# A Helical Minibinder Against a MarR-Type Protein

The starting design is a minibinder of 64 residues whose three helices lie against a helical surface of its target, an HTH marR-type domain-containing protein.

Target sequence: MPTDDDLRFDDGEATPQRLRGQLSRLLGLTAAQTHRVAGDALGAVGAHKDHFISLAALDEFGPLSQAKLSSHTRIYTSDLVAVLARLEQDGYVSRAPDPADKRRNVVTITDRGRTRLTELDGILAVVNERILAPLEQAERAQLFDLLRRIGGSAARA

Starting design: MSSEFAKIIIKLLEPFSKKQLSSLIKKLEYYIKKLEEEKKEDPDAADPLEVLEEMLKEVKKRLS

A model of the two together, with the target as the first chain:
Amino acid sequence: MPTDDDLRFDDGEATPQRLRGQLSRLLGLTAAQTHRVAGDALGAVGAHKDHFISLAALDEFGPLSQAKLSSHTRIYTSDLVAVLARLEQDGYVSRAPDPADKRRNVVTITDRGRTRLTELDGILAVVNERILAPLEQAERAQLFDLLRRIGGSAARA
Amino acid sequence: MSSEFAKIIIKLLEPFSKKQLSSLIKKLEYYIKKLEEEKKEDPDAADPLEVLEEMLKEVKKRLS
Repeated sequence: MPTDDDLRFDDGEATPQRLRGQLSRLLGLTAAQTHRVAGDALGAVGAHKDHFISLAALDEFGPLSQAKLSSHTRIYTSDLVAVLARLEQDGYVSRAPDPADKRRNVVTITDRGRTRLTELDGILAVVNERILAPLEQAERAQLFDLLRRIGGSAARA
Repeated sequence: MSSEFAKIIIKLLEPFSKKQLSSLIKKLEYYIKKLEEEKKEDPDAADPLEVLEEMLKEVKKRLS
């Protein structure tokens, strides 16, 4: 199989000119590189981005059903099965029947989960600074604003 | 933590200016302080704290 080096980011002279203006391609190539950088760092401590995302949502919004967690995280419920199983195995979340409606389960972050989340926050602070290193602070703010505007518009298309 | 983790962190820090390193120290100190509070309530938080402290040492080493 071809290596990841065969799919390296290149939006310069090696890229056909008609493709250089295709935003969806540029965003896809960029996202692949940011995912690789974050994935390598998280993987070194036995974590995955979906673990971090799930813990963050549980910390902020409190106990959530799997369906509500999926809604907050934009992780498909089918993918959340494995994510939550791993987080529960490691003691970062617990699952129990909802006291208000015993026909459904809720997922709750544990104290160990909060310390794990804080650890991952620290690692990702280094990762995010590395990814954004070419940009000045004003450019970083502008980038986030532009991406939110484009992403919001596209979601309504 | 492992030598693999240290190698990843060192590589990530390679292009950083001194200004960026100083800013990152402040961010890491925030998370370390938060973990120190959490460790008082959960002794199992010692390993995460050691990870962030190792990262902070690497950042400070590169700044000096």

Binder helix 1 places Phe5 and Ile8 against the target stretch from Asp40 to Val45, and Leu12 against target Val126 and Arg130. The following loop covers target Glu129 and Arg130, while helices 2 and 3 run along the target helix bearing Thr115, Gly122 and Val126.

All structures and binding outcomes here are predicted, not measured. Each trial modifies the incumbent, the best design so far, and substitutions carry forward only when the variant outranks it.

## The face around target Gly122 and Val126

Trial 1 changes leucine 13 to proline, and predicted binding is greatly reduced. Leu13 only grazes target Val126, yet the variant cannot be placed reliably. Proline lacks the backbone hydrogen that a helix uses for bonding, so it probably disrupts helix 1.

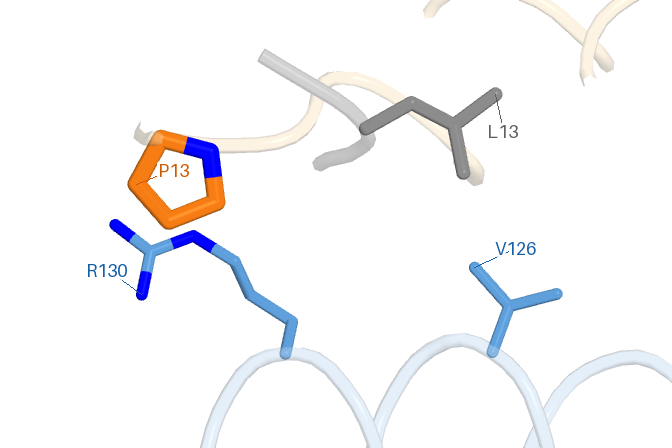
Leucine 13 (gray) to proline (orange), overlaid on the earlier pose, near target Val126 and Arg130 (blue). Throughout, dashed lines are the polar contacts of just the one model drawn; the text follows the consensus of the predictions, so the two can differ.

In trial 2, tyrosine 31 to serine is strongly disfavored by the calculation. The ring lies across target Thr118, Asp121 and Gly122, and without it no dependable pose emerges. Glycine leaves a shallow hollow on a helix, which serine is presumably too small to cover.

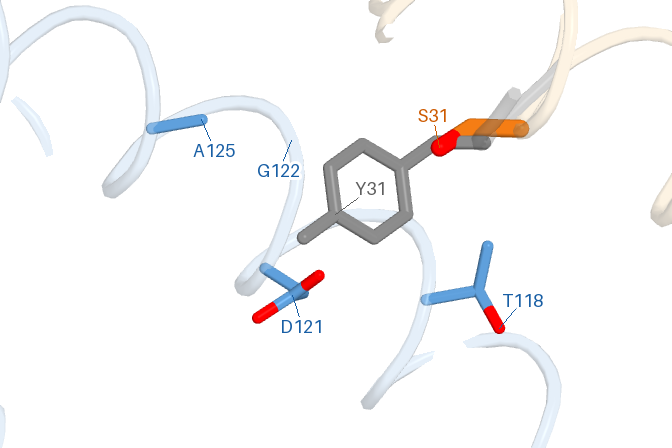
Tyrosine 31 to serine, with target Thr118, Asp121, Gly122 and Ala125.

Trial 3 converts methionine 55 to valine, and predicted affinity falls steeply. Methionine reaches from helix 3 to target Ile123 and Val126, whereas the variant's placement is uncertain. Shorter and less suited to helices, valine may fail to reach this hydrophobic patch.

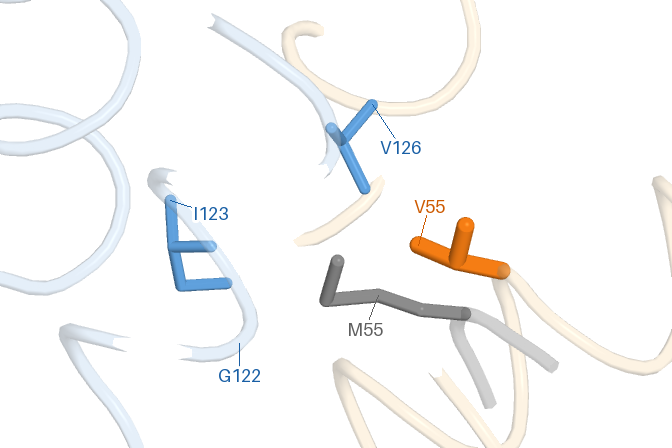
Methionine 55 to valine, with target Gly122, Ile123 and Val126.

## Helix 1 and the flanking contacts

Trial 4 combines phenylalanine 5 to glutamine, phenylalanine 16 to glutamine and lysine 34 to arginine. The predicted effect is negative. Gln5 hydrogen-bonds to the backbone of target Ala44 and keeps Val45 but loses Ile123. Gln16 and Arg34 merely brush surfaces their predecessors covered, and binder Leu12 loses its packing. Reduced hydrophobic burial is a plausible cause, though no single substitution can be blamed.

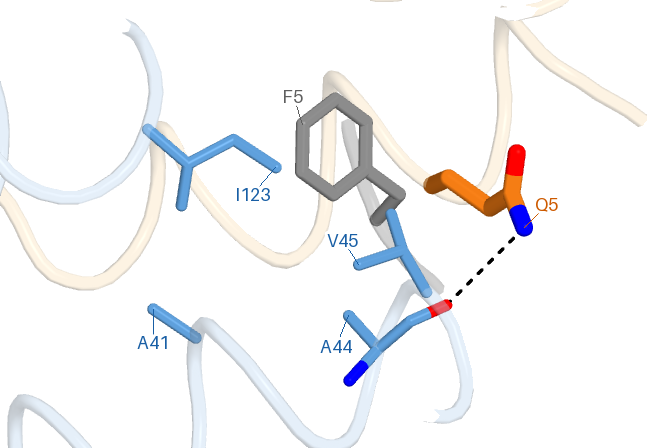
Phenylalanine 5 to glutamine, with target Ala44, Val45 and Ile123.

Trial 5 changes leucine 12 to valine, leucine 24 to lysine and leucine 52 to methionine, and is far inferior by the score. These leucines, one per helix, meet the target between Glu119 and Arg130. No trustworthy pose remains. Shortening one and charging another may spoil the packing around target Val126.

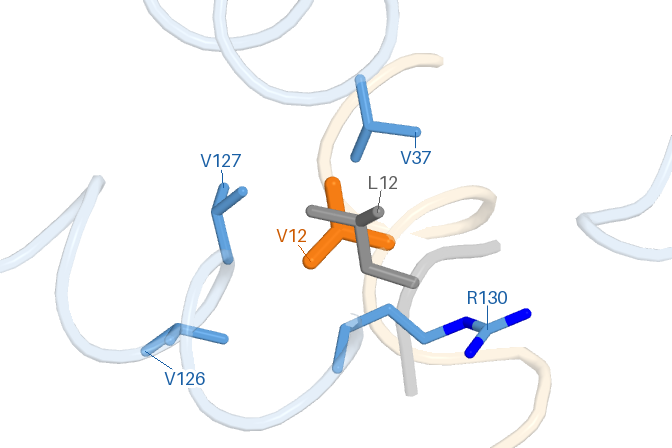
Leucine 12 to valine, with target Val37, Val126, Val127 and Arg130.

With leucine 35 to phenylalanine, in trial 6, predicted binding is sharply reduced. Leucine rests on target Thr115 and Thr118, while the variant finds no convincing position. The rigid ring may be too bulky for this space.

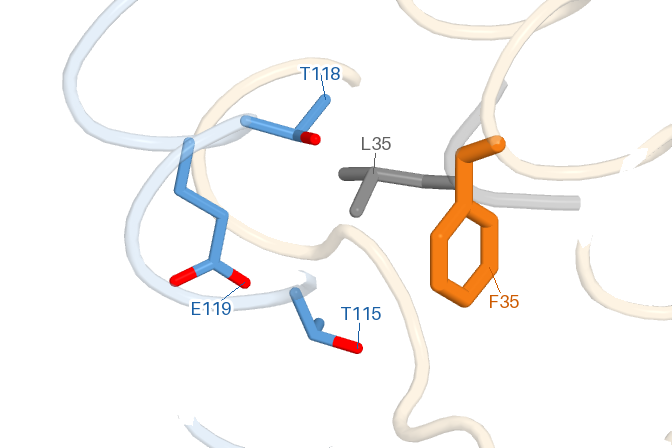
Leucine 35 to phenylalanine, with target Thr115, Thr118 and Glu119.

Trial 7 takes phenylalanine 5 to leucine, and predicted affinity rises. The ring touches target Ala44, Val45 and Ile123, of which leucine keeps only Ala44. However, binder Glu4, Ile9 and Leu12 gain contact with target Ala44, Val126 and Val127, respectively. A somewhat smaller hydrophobic side chain apparently lets helix 1 settle more closely. This variant becomes the incumbent.

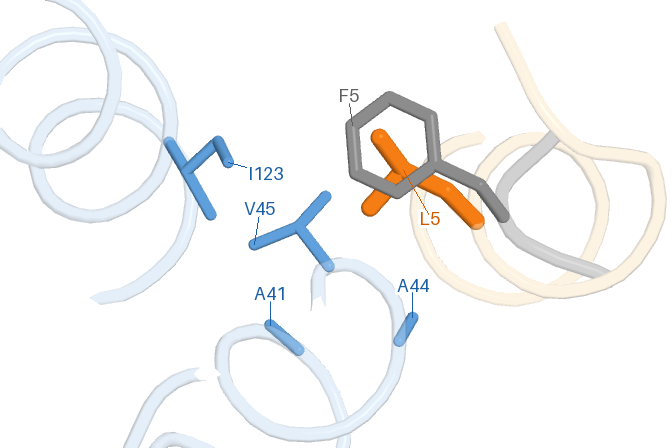
Phenylalanine 5 to leucine, with target Ala44, Val45 and Ile123.

## The edge near target Arg112 and Thr115

Trial 8 brings proline 15 to valine, aspartate 42 to glutamate and alanine 45 to arginine. The calculation heavily disfavors the set. Val15 keeps proline's contact with target Arg130, and Glu42 forms a salt bridge to target Arg112 as binder Asp44 loses its own. Where alanine sits against target Thr115, arginine approaches target Arg112 and Arg116. Charge repulsion is a likely contributor, although it is not isolated here.

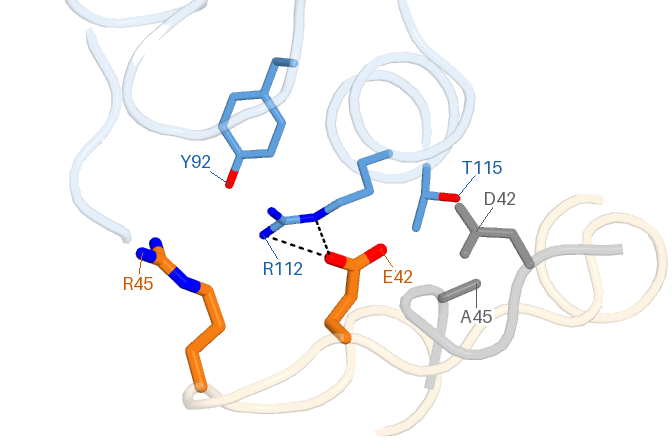
Alanine 45 to arginine and aspartate 42 to glutamate, with the old binder overlaid on the new pose, near target Tyr92, Arg112 and Thr115.

In trial 9, glutamate 38 to phenylalanine improves predicted binding. The ring retains glutamate's contact with target Thr115 and adds Arg114, while binder Leu5 picks up target Val45 and Ile123. Covering the nonpolar parts of threonine and arginine may outweigh the losses, which include binder Lys34 against target Thr118. Phe38 joins Leu5 in the incumbent.

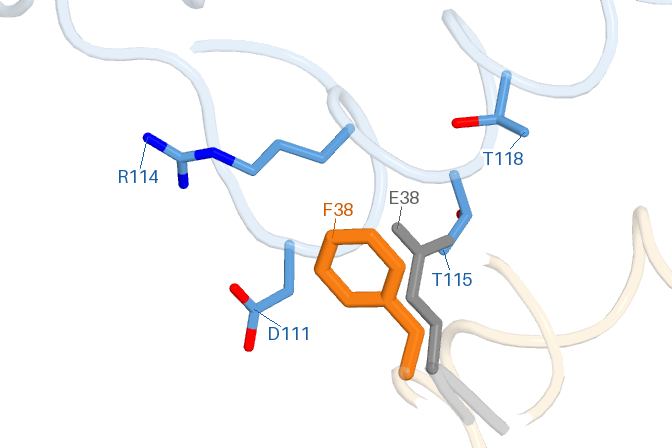
Glutamate 38 to phenylalanine, with target Asp111, Arg114, Thr115 and Thr118.

## The middle of the interface

Trial 10 changes leucine 12 to aspartate, lysine 27 to histidine and leucine 28 to glutamine, with a strongly negative predicted effect. In the incumbent, Leu12 meets target Val126, Val127 and Arg130, Leu28 covers target Gly122, and Lys27 makes only glancing contact. The variant has no reliable pose, plausibly because burying polar groups in place of leucines costs them their water.

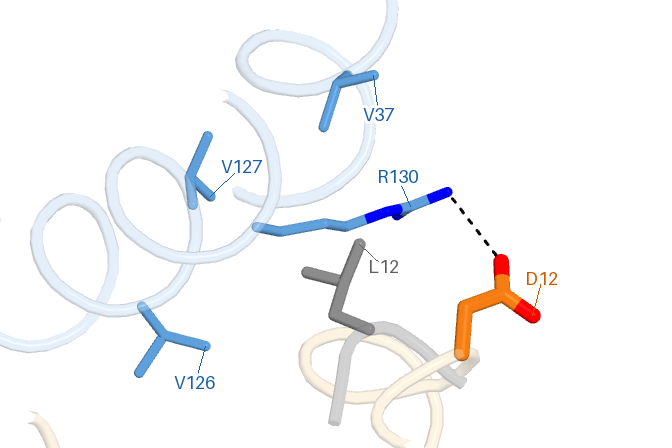
Leucine 12 to aspartate, with target Val37, Val126, Val127 and Arg130.

Trial 11, leucine 52 to histidine, is inferior by the score. Leucine lies against target Thr118 and Glu119; histidine touches Glu119 and Gly122 and hydrogen-bonds to the Glu119 backbone. Meanwhile, binder Leu5 loses target Val45, and binder Leu35 loses target Thr115. The new bond seems not to repay the disturbed packing.

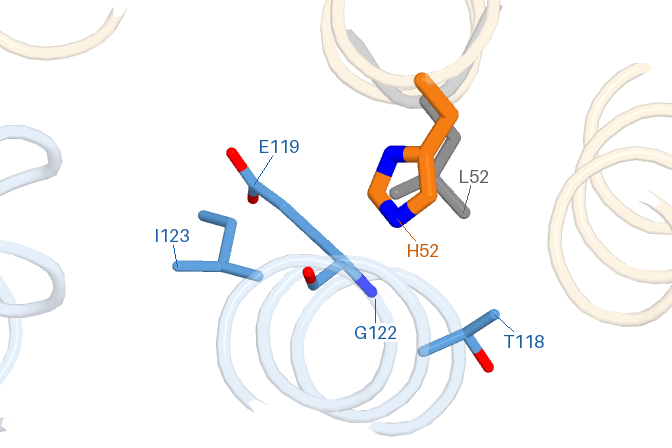
Leucine 52 to histidine, with target Thr118, Glu119, Gly122 and Ile123.

Trial 12 repeats leucine 52 to histidine alongside glutamine 20 to aspartate and phenylalanine 38 to methionine. Predicted affinity falls a long way. His52 behaves as before, Asp20 lacks glutamine's hydrogen bond to target Glu129, and Met38 trades target Thr115 for Thr118. Binder Leu12 and Leu28 also lose contacts. The drop exceeds that for histidine alone, implicating one or both of its companions.

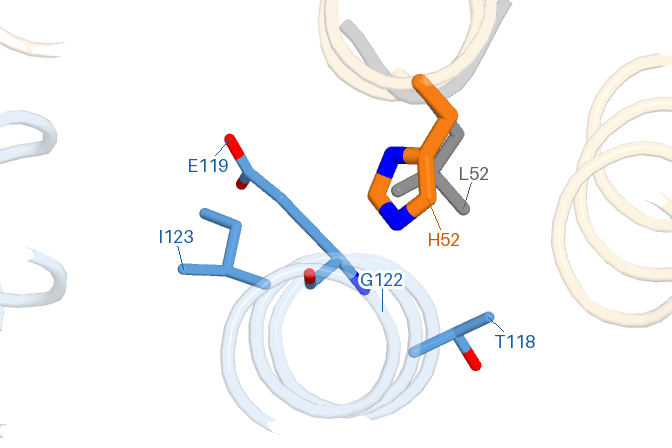
Leucine 52 to histidine in this combination, with target Thr118, Glu119 and Gly122.

Leucine 12 to lysine, in trial 13, greatly reduces predicted binding. Lysine leaves target Val126, Val127 and Arg130 for a salt bridge with target Asp40. The pose shifts, and binder Glu4 and Leu5 come away from target Ala44. An ion pair appears to be a poor replacement for this hydrophobic anchor.

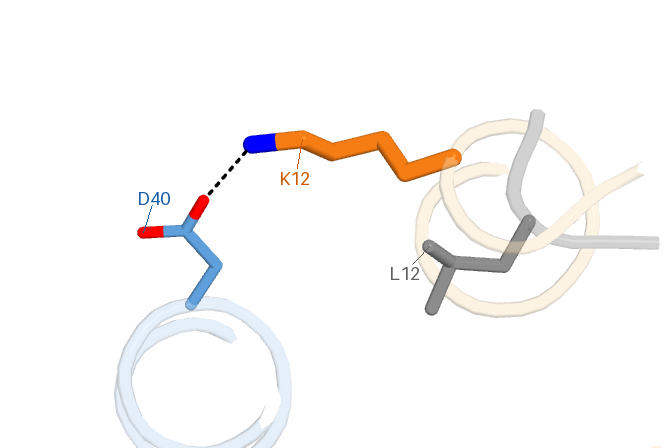
Leucine 12 to lysine, with the old binder overlaid on the new pose, near target Asp40.

## The first loop and the start of helix 2

Trial 14 changes serine 23 to threonine and leaves predicted binding essentially unchanged. Neither residue holds a lasting contact with the target, which probably explains the indifference, although binder Gln20 moves its hydrogen bond from target Glu129 to the Ala133 backbone. The incumbent keeps serine.

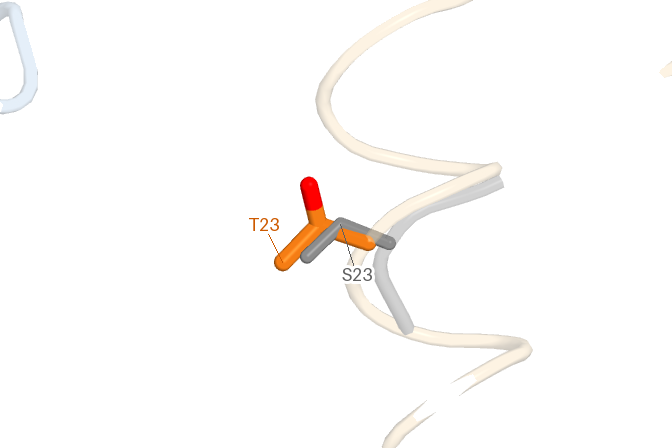
Serine 23 to threonine, with no target residue near enough to draw.

Trial 15 combines phenylalanine 16 to leucine, leucine 24 to valine and glutamate 58 to alanine, and is favored by the calculation. Leu16 preserves packing against target Glu129 and Arg130, position 24 moves from target Ala125 and Val126 to Glu129, and position 58 stays out of regular contact. Binder Gln20 engages target Ala133, and binder Lys27 settles on target Ala125. Smaller side chains may ease the fit, but the credit cannot be divided. All three enter the incumbent.

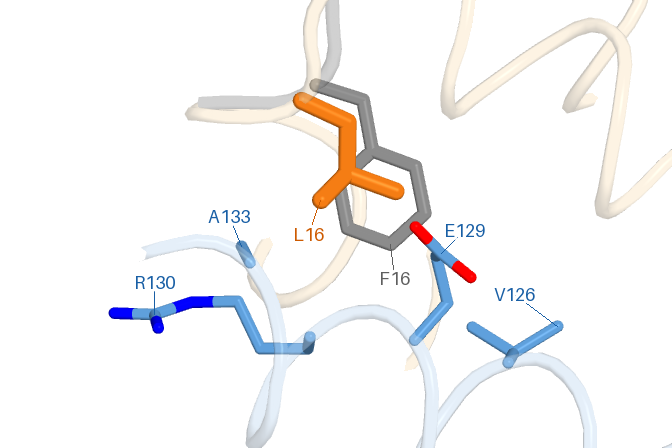
Phenylalanine 16 to leucine, with target Val126, Glu129, Arg130 and Ala133.

## The patch around target Ala44

In trial 16, glutamate 4 to arginine has a roughly neutral predicted effect. Both side chains touch target Ala44, and arginine adds a hydrogen bond to the backbone of target Gly43. Competition from water may make this peripheral bond worth little. Glu4 stays.

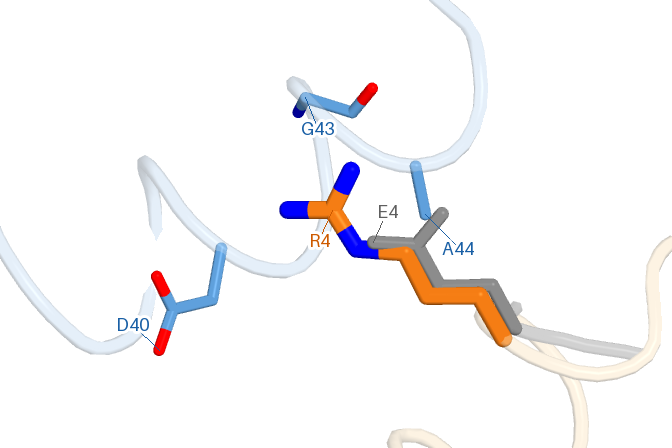
Glutamate 4 to arginine, with target Asp40, Gly43 and Ala44.

Trial 17 makes three substitutions, isoleucine 8 to lysine, leucine 28 to serine and alanine 45 to glycine, and is much inferior by the score. Position 8 releases target Asp40 and Ala41, position 28 leaves target Gly122 and only skims Val126, and position 45 loses target Asp111, Arg112 and Thr115. Every helix gives up packing, so any of the three could contribute.

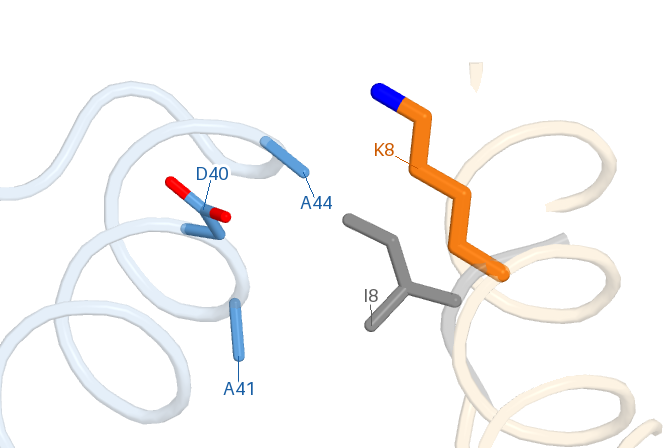
Isoleucine 8 to lysine, with target Asp40, Ala41 and Ala44.

Trial 18 shortens leucine 5 to valine, and predicted affinity falls. Valine keeps target Ala44 but misses Val45 and Ile123. Those contacts are only a partial explanation, since leucine also lacks them in trial 7. Valine's lower helix propensity may matter too.

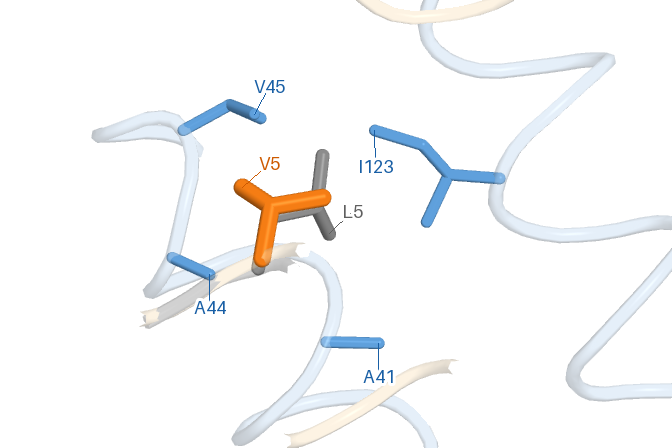
Leucine 5 to valine, with target Ala44, Val45 and Ile123.

## The interface as a whole

The best design is the incumbent from trial 15, which differs from the start by Leu5, Leu16, Val24, Phe38 and Ala58. Its predicted binding is greatly improved, and its interface is modelled with confidence.

Final design: MSSELAKIIIKLLEPLSKKQLSSVIKKLEYYIKKLEEFKKEDPDAADPLEVLEEMLKAVKKRLS

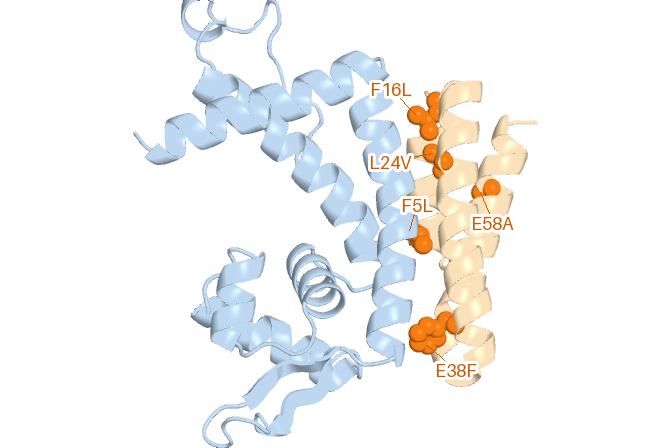
The final complex, with the target pale blue, the binder pale orange and the changed side chains as orange spheres.

The predictions favor a closely fitted hydrophobic face along the target helix from Thr115 to Arg130. On the binder, single substitutions point to leucine at 12 against target Val126 and Val127, a broad ring at 31 over target Gly122, leucine at 35 beside the target's threonines, and a long nonpolar chain at 55 reaching target Ile123. Leucine is also preferred to histidine at 52. Binder Ile8, Leu28 and Ala45 look worth keeping, although that evidence comes only from combined substitutions.

The preferred size depends on the site. Binder position 5 favors leucine over both phenylalanine and valine, position 38 benefits from an aromatic ring, and positions 16 and 24 accept smaller aliphatic residues in the combination tried.

The predictions argue against proline within helix 1, charge at position 12, extra bulk at 35 and, more tentatively, positive charge near target Arg112 and Arg116. They also favor preserving hydrophobic packing over exchanging it for a new hydrogen bond or salt bridge.